# Shaping a minibinder against an NlpC/P60 protein

The target is an NlpC/P60 domain-containing protein from Aminobacterium sp., or possibly one domain of it: MKIPKPNREEIVQRALSLVGAPSSFPRSEKSRDCMDLALFAYDYQMKRPDNNENPFLARSSMVKEFLRESRWKLVEAPLPGDALFFLVSTGWHFGIYVGNDRFVHAGNGAFTTSLLSRWRRYLRGCYSWR

The starting design is a minibinder of 67 residues: SEEEEAEANAKKLFRYLKRKYPGFSNEQLAQRLNRILGDYLERNIDTVGPKEFAIRAYDIAVELIEQ

The two are predicted to dock like this:
């Protein structure tokens, strides 16, 4: 018997379940970061790099590895459950599309929803699991 | 590339902050910088674009830390 992968509805429900929960970067014992969202929502495991002199570079490396190792396919427009990949001033930022122009991500202090239309200029890719 | 510029920016900011605040751990610096830049981006998301944000990240972080 194969262990099933999360479907789109399950991915969305997992992402939304974190909304309001504490987030921080770097993560702490009481808070999670954007990669914790990704690993939880997609039921995926990944070795975190050892902490080094620049946590932002470590995060960017982890985000790139996440996309490179999986069966992600670049798509033109996101469907609920798709991964969103943003480039901000210090590197890559990650979110999960949940429909109706909304995505979940690690906001300032807590996981929150934001409007994809307002973040469009920072968006660099939408990825579906295949 | 944009990605190379963002990584260079992260290196430059961290090098500056480590020199200015030698008593802070890398984790404390990253937390503070992430909060400051994240707050700025969220407040200005409709008006500041990625190129402007990348160019200004150094000045924004320094200005907000010293308030």
């Amino acid at each position: 018997m194969k262990i099933p992968k999360p479907n789109r509805e399950e991915i969305v429900q997992r992402a939304l379940s974190l909304v309001g929960a504490p987030s921080s970067f770097p993560r702490s014992e009481k808070s999670r970061d954007c990669m914790d969202l990704a690993l939880f929502a997609y039921d995926y495991q990944m070795k975190r790099p050892d902490n080094n002199e620049n946590p932002f570079l470590a995060r960017s490396s982890m985000v790139k590895e996440f996309l490179r190792e999986s069966r992600w396919k670049l798509v033109e427009a996101p469907l609920p459950g798709d991964a969103l990949f943003f480039l901000v001033s210090t590197g890559w930022h990650f979110g999960i599309y949940v429909g109706n122009d909304r995505f979940v991500h690690a906001g300032n202090g807590a996981f929150t929803t934001s409007l994809l239309s307002r973040w469009r200029r920072y968006l660099r890719g939408c990825y579906s699991w295949r | 590339s944009e990605e190379e510029e963002a990584e260079a920016n992260a290196k430059k900011l961290f090098r500056y902050l480590k020199r200015k605040y030698p008593g802070f751990s890398n984790e404390q610096l990253a937390q503070r910088l992430n909060r400051i830049l994240g707050d700025y981006l969220e407040r200005n998301i409709d008006t500041v674009g990625p190129k402007e944000f990348a160019i200004r990240a150094y000045d924004i972080a320094v200005e907000l830390i010293e308030q």

The binder has three helices. Helix 1 runs past target residues E53 to L57, K64 and S89 to W92, while helix 2 lies against target F25, P26, P55 and F56. The end of helix 2, the following loop and the start of helix 3 meet a target helix bearing R118, W119, R121 and Y122.

Nothing here has been tested in an assay: all structures and effects on binding are a model's predictions. Each mutant is made from the best design so far, the working design, and compared with it. Mutations always refer to the binder.

## Around the target's Y122

V48P, in the loop before helix 3, is predicted to compromise binding. The valine's backbone hydrogen-bonds to target Y122. Proline keeps that link and adds one to R121, while binder G49 loses its bond to Y122. The contacts give no clear answer, though proline's ring may restrict the loop unfavorably.

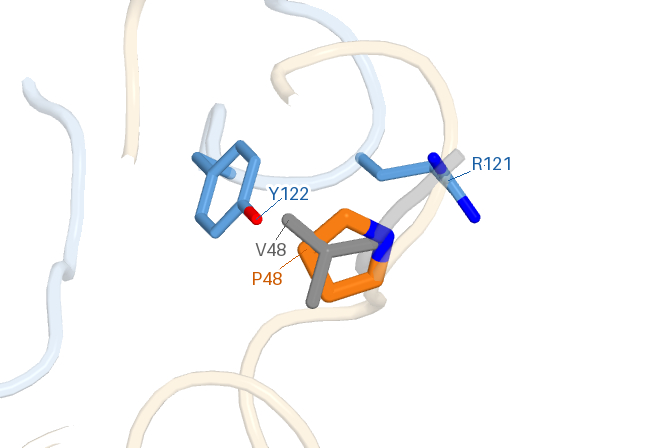
V48P beside target R121 and Y122, with the old side chain in gray, the new one in orange and target residues in blue. The close-ups each come from a single predicted structure, whose polar contacts are dashed; some don't hold up in repeat predictions, and the text doesn't count them.

F53Y, in helix 3, gives a comparable binder in the model. Either ring packs against target S89 and Y122, and the added hydroxyl finds no hydrogen-bond partner on the target. Elsewhere, binder K18 gains a bond to the backbone of target E53, to no evident benefit. The working design keeps phenylalanine.

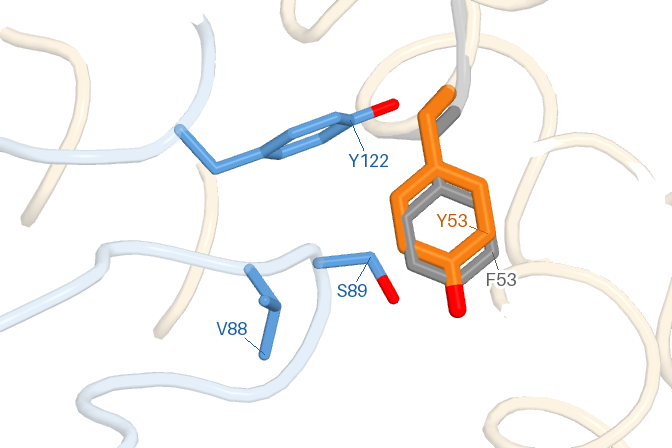
F53Y with target V88, S89 and Y122.

## Where helices 1 and 2 meet the target

The predicted outcome of L33G, in helix 2, is an improvement. Leucine packs against target F56, which glycine hardly reaches. Binder N26 loses its packing on target E53, but helix 1 makes new contacts: A10 with target F56 and L57, and A6 with target T90. Glycine usually costs a helix stability, but here removing bulk may let helix 1 settle closer. L33G joins the working design.

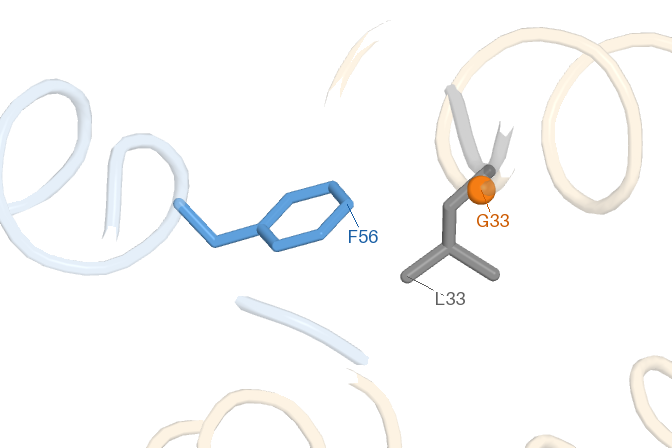
L33G next to target F56.

E3R, in helix 1, is expected to make the binder stick less tightly. Glutamate forms a salt bridge with target K64 and a hydrogen bond to W92. Arginine keeps only the packing against W92, and binder N34 also loses a bond to target R59. Placing a positive charge near a lysine is a likely cause.

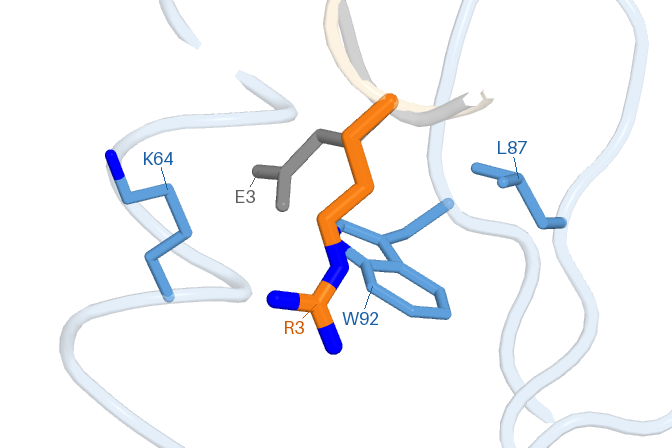
E3R with target K64, L87 and W92.

With A6D, the model's verdict is severe impairment. The small helix 1 alanine rests against target T90, whereas the aspartate mutant cannot be placed on the target with any confidence. There are no reliable new contacts to read, but the spot may be too tight for a larger, charged group.

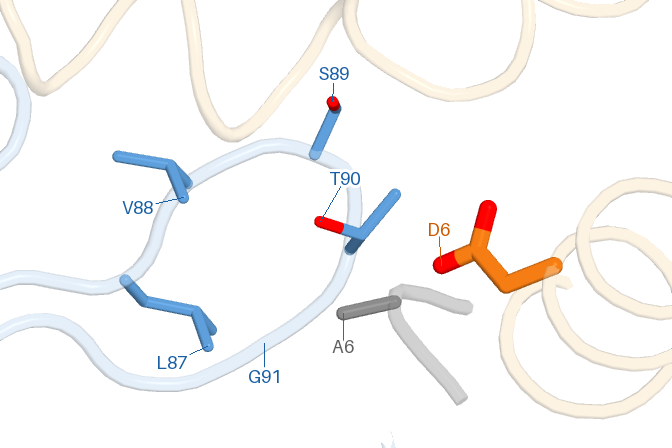
A6D laid onto the earlier design's pose, by target L87 to G91.

## The target's W119 to Y122 patch

Predicted binding after P50E is weaker. Both residues pack against target R121 and Y122 at the start of helix 3, and glutamate gains no salt bridge to the arginine. Binder F14 picks up target E53, while binder R35 and G49 lose contacts with target N108 and Y122, respectively. Proline suits the first turn of a helix and may hold this corner in shape.

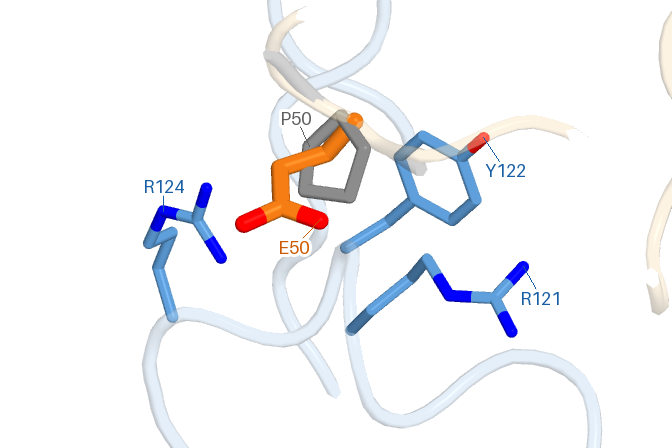
P50E with target R121, Y122 and R124.

L41K, in helix 2, appears in the model to compromise binding badly. Lysine touches the same target residues as leucine, V88, W119 and Y122, but brings a charge into a greasy patch, which is probably costly. Binder N9, A10 and G49 also lose contacts, suggesting that the disturbance spreads.

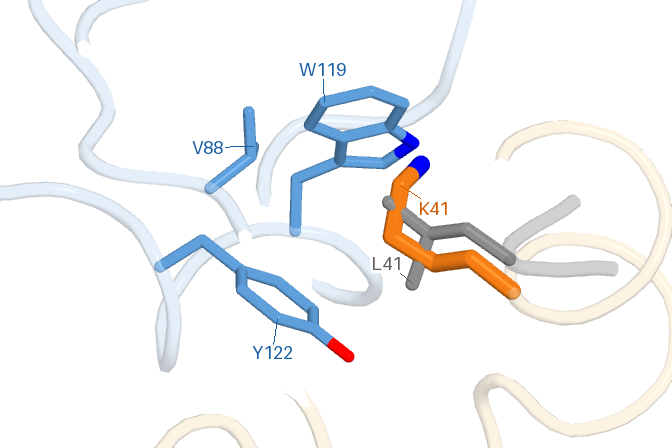
L41K against target V88, W119 and Y122.

## Along the target's N52 to F56 stretch

E2T/F14M is predicted to be a stronger binder than the working design. Near the N terminus, threonine gives up glutamate's salt bridge to target R124 and only grazes L87. In helix 1, methionine covers target N54, P55 and F56 as phenylalanine does. Binder A30 loses touch with target F25, but target E53 gains a salt bridge from binder K18 and packing from binder N26. A flexible methionine may allow that fit, though the pair doesn't separate the two effects. Both mutations carry forward.

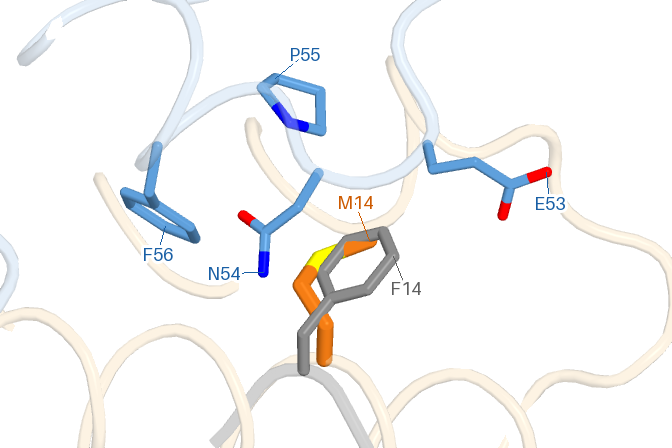
F14M with target E53, N54, P55 and F56.

For M14Y/N26D, the computed outcome is a large loss. Tyrosine keeps methionine's contacts and adds a hydrogen bond to the backbone of target E53. At the start of helix 2, aspartate drops asparagine's bonds to the backbones of target N52 and E53, and binder K18 loses its salt bridge. Aspartate cannot donate hydrogen bonds as asparagine does and may repel target E53, but tyrosine could share the blame.

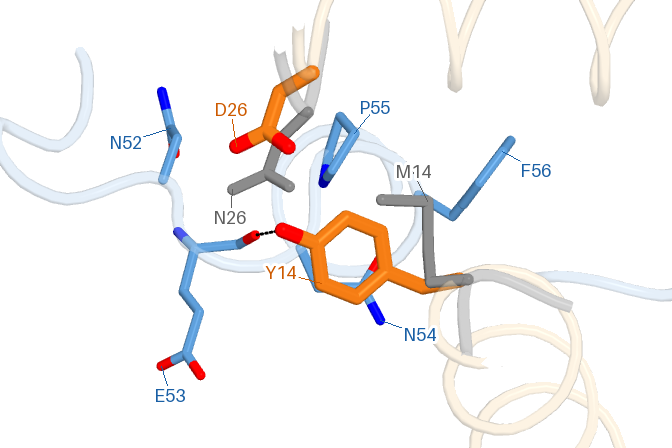
M14Y/N26D along target N52 to F56.

T2E/V48I should, by the model, leave the binder sticking about as before. Glutamate restores the salt bridge to target R124 and the packing on L87, while isoleucine keeps valine's backbone bonds to target R121 and Y122. Unless the mutations cancel, that salt bridge is worth little, which hints that F14M drives the earlier gain. The working design keeps T2 and V48.

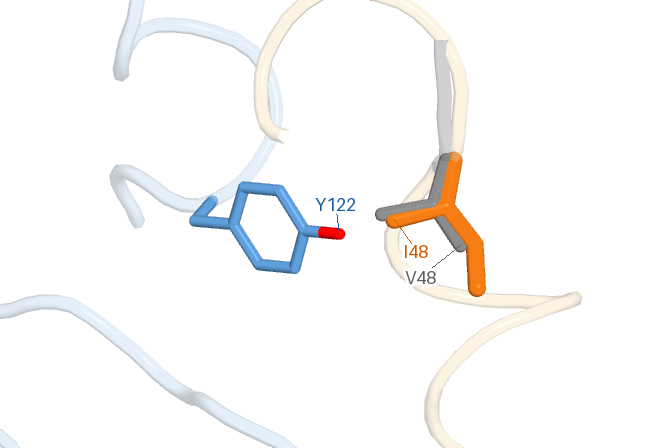
V48I beside target Y122.

If M14H/D39Q is introduced, binding is predicted to suffer greatly. Histidine hydrogen-bonds to the backbone of target E53 but loses methionine's packing on P55, and binder I45 loses its packing on target Y122. Position 39, in helix 2, only brushes target N108 with either residue. That makes the polar ring at 14 the likelier culprit, though it isn't tested alone.

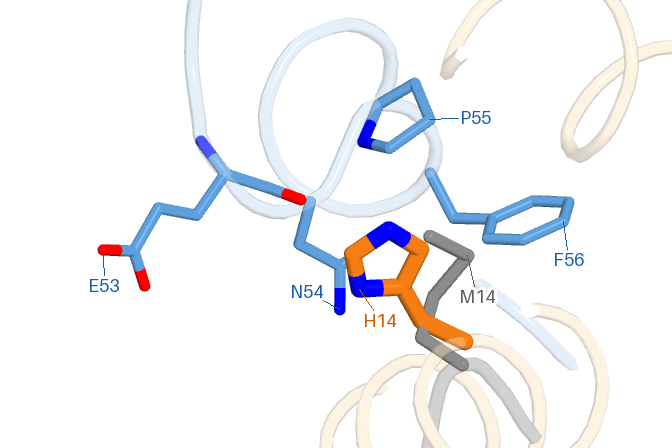
M14H with target E53, N54, P55 and F56.

Modelled binding after N26D/F53L is weaker. Aspartate still packs against target E53 and P55, but the bonds to the target backbone and binder K18's salt bridge disappear again. Leucine retains phenylalanine's contacts with target S89 and Y122. The repeated losses point toward N26D, although the smaller side chain at 53 may contribute.

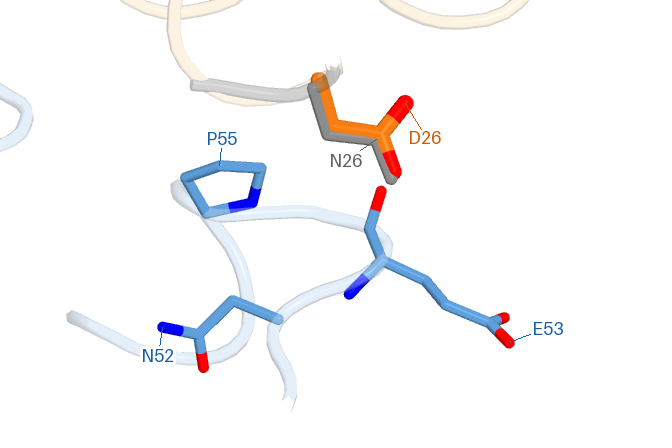
N26D with target N52, E53 and P55.

A30N, in helix 2, is predicted to damage binding heavily. Alanine nestles against target P26, P55 and F56, and asparagine keeps only the latter two. Binder A10 loses target F56, and binder N26 loses its hold on target E53. A larger, polar side chain probably fits this nonpolar nook poorly and displaces its neighbors.

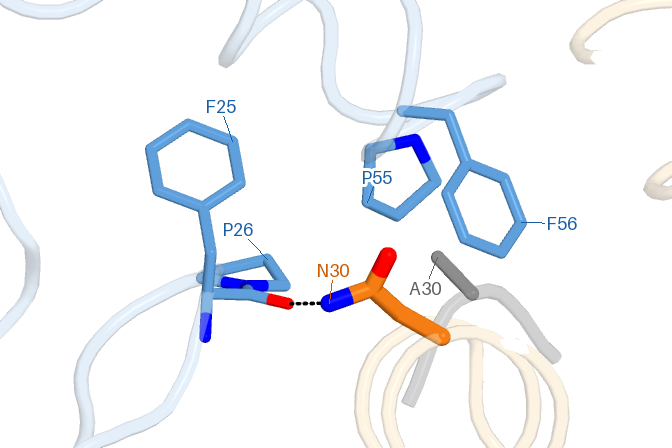
A30N among target F25, P26, P55 and F56.

## The target's S89 loop and the rim of the site

N9K, in helix 1, yields a weaker binder in the model. Asparagine hydrogen-bonds to the backbone of target S89, while lysine finds no lasting partner. Binder T2 and A57 gain some packing and I45 loses some. The short amide seems better matched to the nearby backbone than a long, flexible chain.

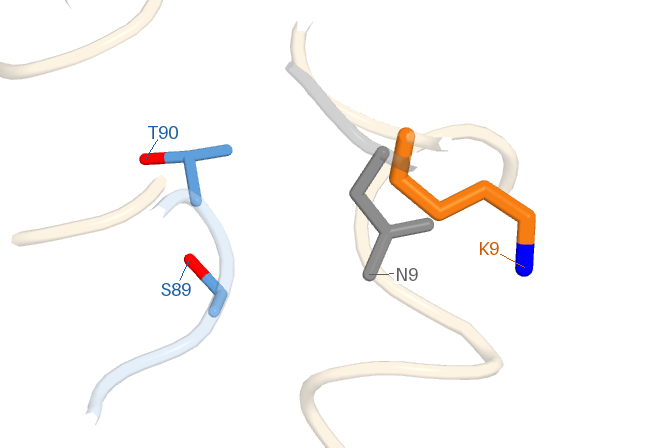
N9K near target S89 and T90.

The computed outcome of G49L, just before helix 3, is essentially no change. Glycine's backbone bond to target Y122 goes, as does binder I45's to target R121, and leucine only skims those residues. These bonds therefore look dispensable, a reason not to blame earlier setbacks on the loss of G49's bond alone. The mutation is not kept.

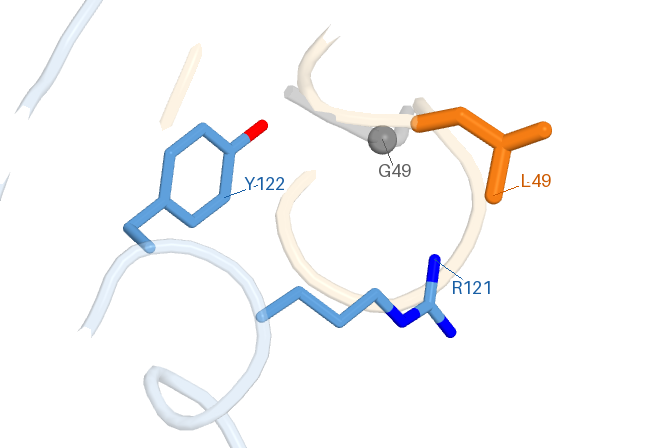
G49L beside target R121 and Y122.

A6T/E7I, both in helix 1, is expected to make the binder stick far less tightly. Threonine loses alanine's contact with target T90 and makes no stable replacement, while isoleucine packs on target L57 as glutamate does. Together with A6D, this suggests that position 6 needs to stay small, but E7I cannot be ruled out.

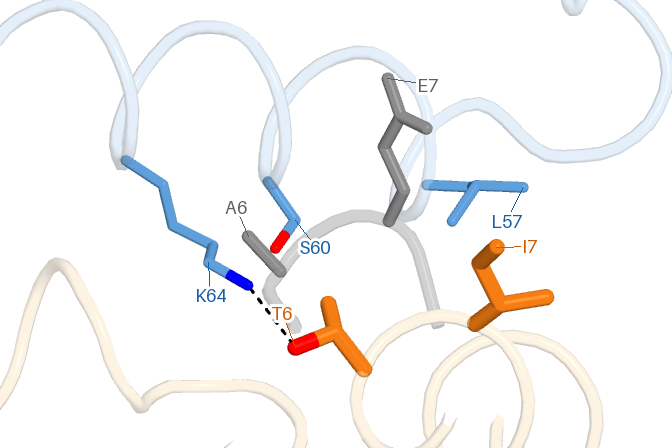
A6T/E7I with the old binder laid onto the new pose, near target L57, S60 and K64.

With Q31E, in helix 2, the predicted verdict is little change. Both side chains sit at the fringe of target F25 and P26, so the new charge probably faces mostly solvent. Glutamine stays.

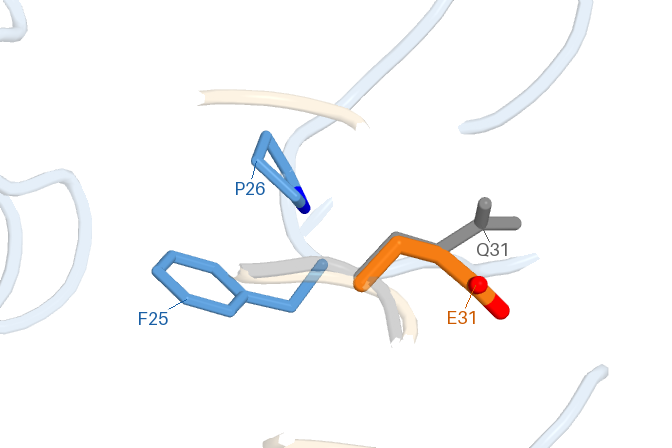
Q31E near target F25 and P26.

Predicted binding after A57T, in helix 3, is about the same. Alanine scarcely meets target S89, whereas threonine packs against it and forms a hydrogen bond. An edge bond like this may merely replace one with water. Alanine stays.

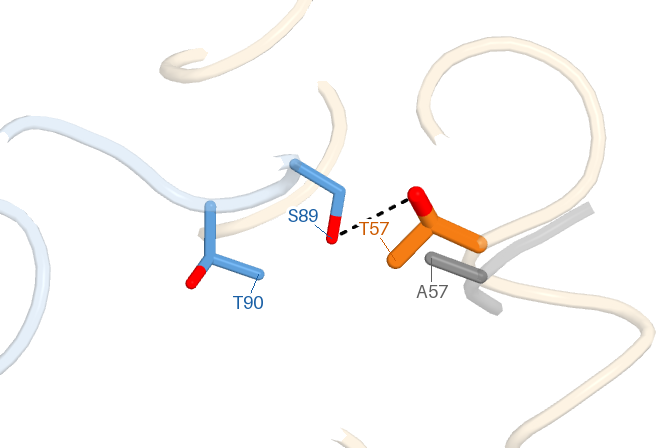
A57T with target S89 and T90.

N26K/T47Y appears in the model to weaken binding sharply. Lysine keeps the bond to the backbone of target N52, but loses the one to E53 and the packing on P55, and forms no salt bridge. Loop position 47 makes only glancing contact with target R121 before and after. Suspicion falls on N26K, though the mutations aren't separated.

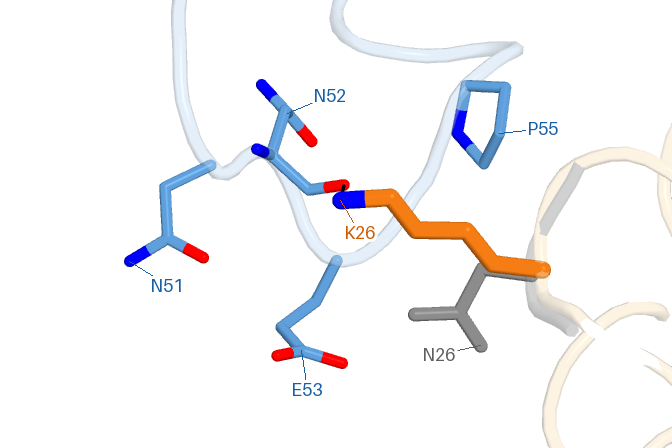
N26K with target N51, N52, E53 and P55.

## What this target wants

The best design overall carries E2T/F14M/L33G: STEEEAEANAKKLMRYLKRKYPGFSNEQLAQRGNRILGDYLERNIDTVGPKEFAIRAYDIAVELIEQ

It is predicted to bind far better than the starting design, with a confidently modelled interface.

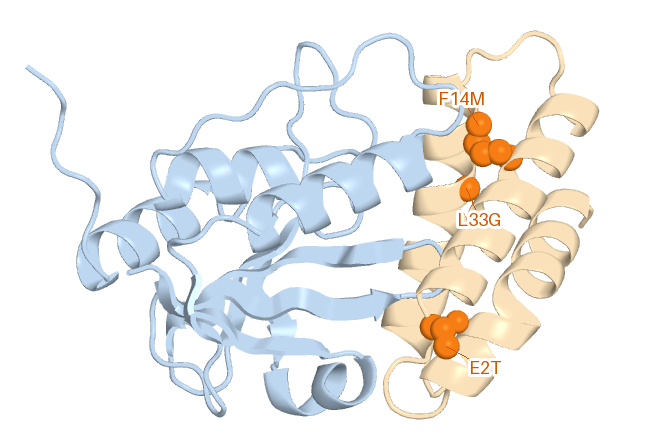
The final complex, with the target in pale blue, the binder in pale orange and side chains that differ from the start as orange spheres.

The predictions favor a close, mostly nonpolar fit around target P55 and F56, with alanine at binder position 30, glycine at 33 and, on evidence from paired mutations, methionine at 14. They also favor alanine at 6 against target T90, leucine at 41 against target V88, W119 and Y122, and proline at 50. Binder position 53 accepts either phenylalanine or tyrosine.

The favored polar contacts are specific: binder E3 to target K64 and W92, binder N9 to the backbone of target S89, and probably binder N26 to the backbones of target N52 and E53. Binder K18's salt bridge to target E53 may help too.

The predictions argue against larger or polar residues at binder positions 6 and 30, a positive charge at 3, 9 or 41, and proline at 48. Charges at 26 and polar rings at 14 also look unwise, though they appear only in pairs. Positions 31, 49 and 57, and probably 2, tolerate the changes tried, and extra polar contacts at the rim bring no clear predicted gain.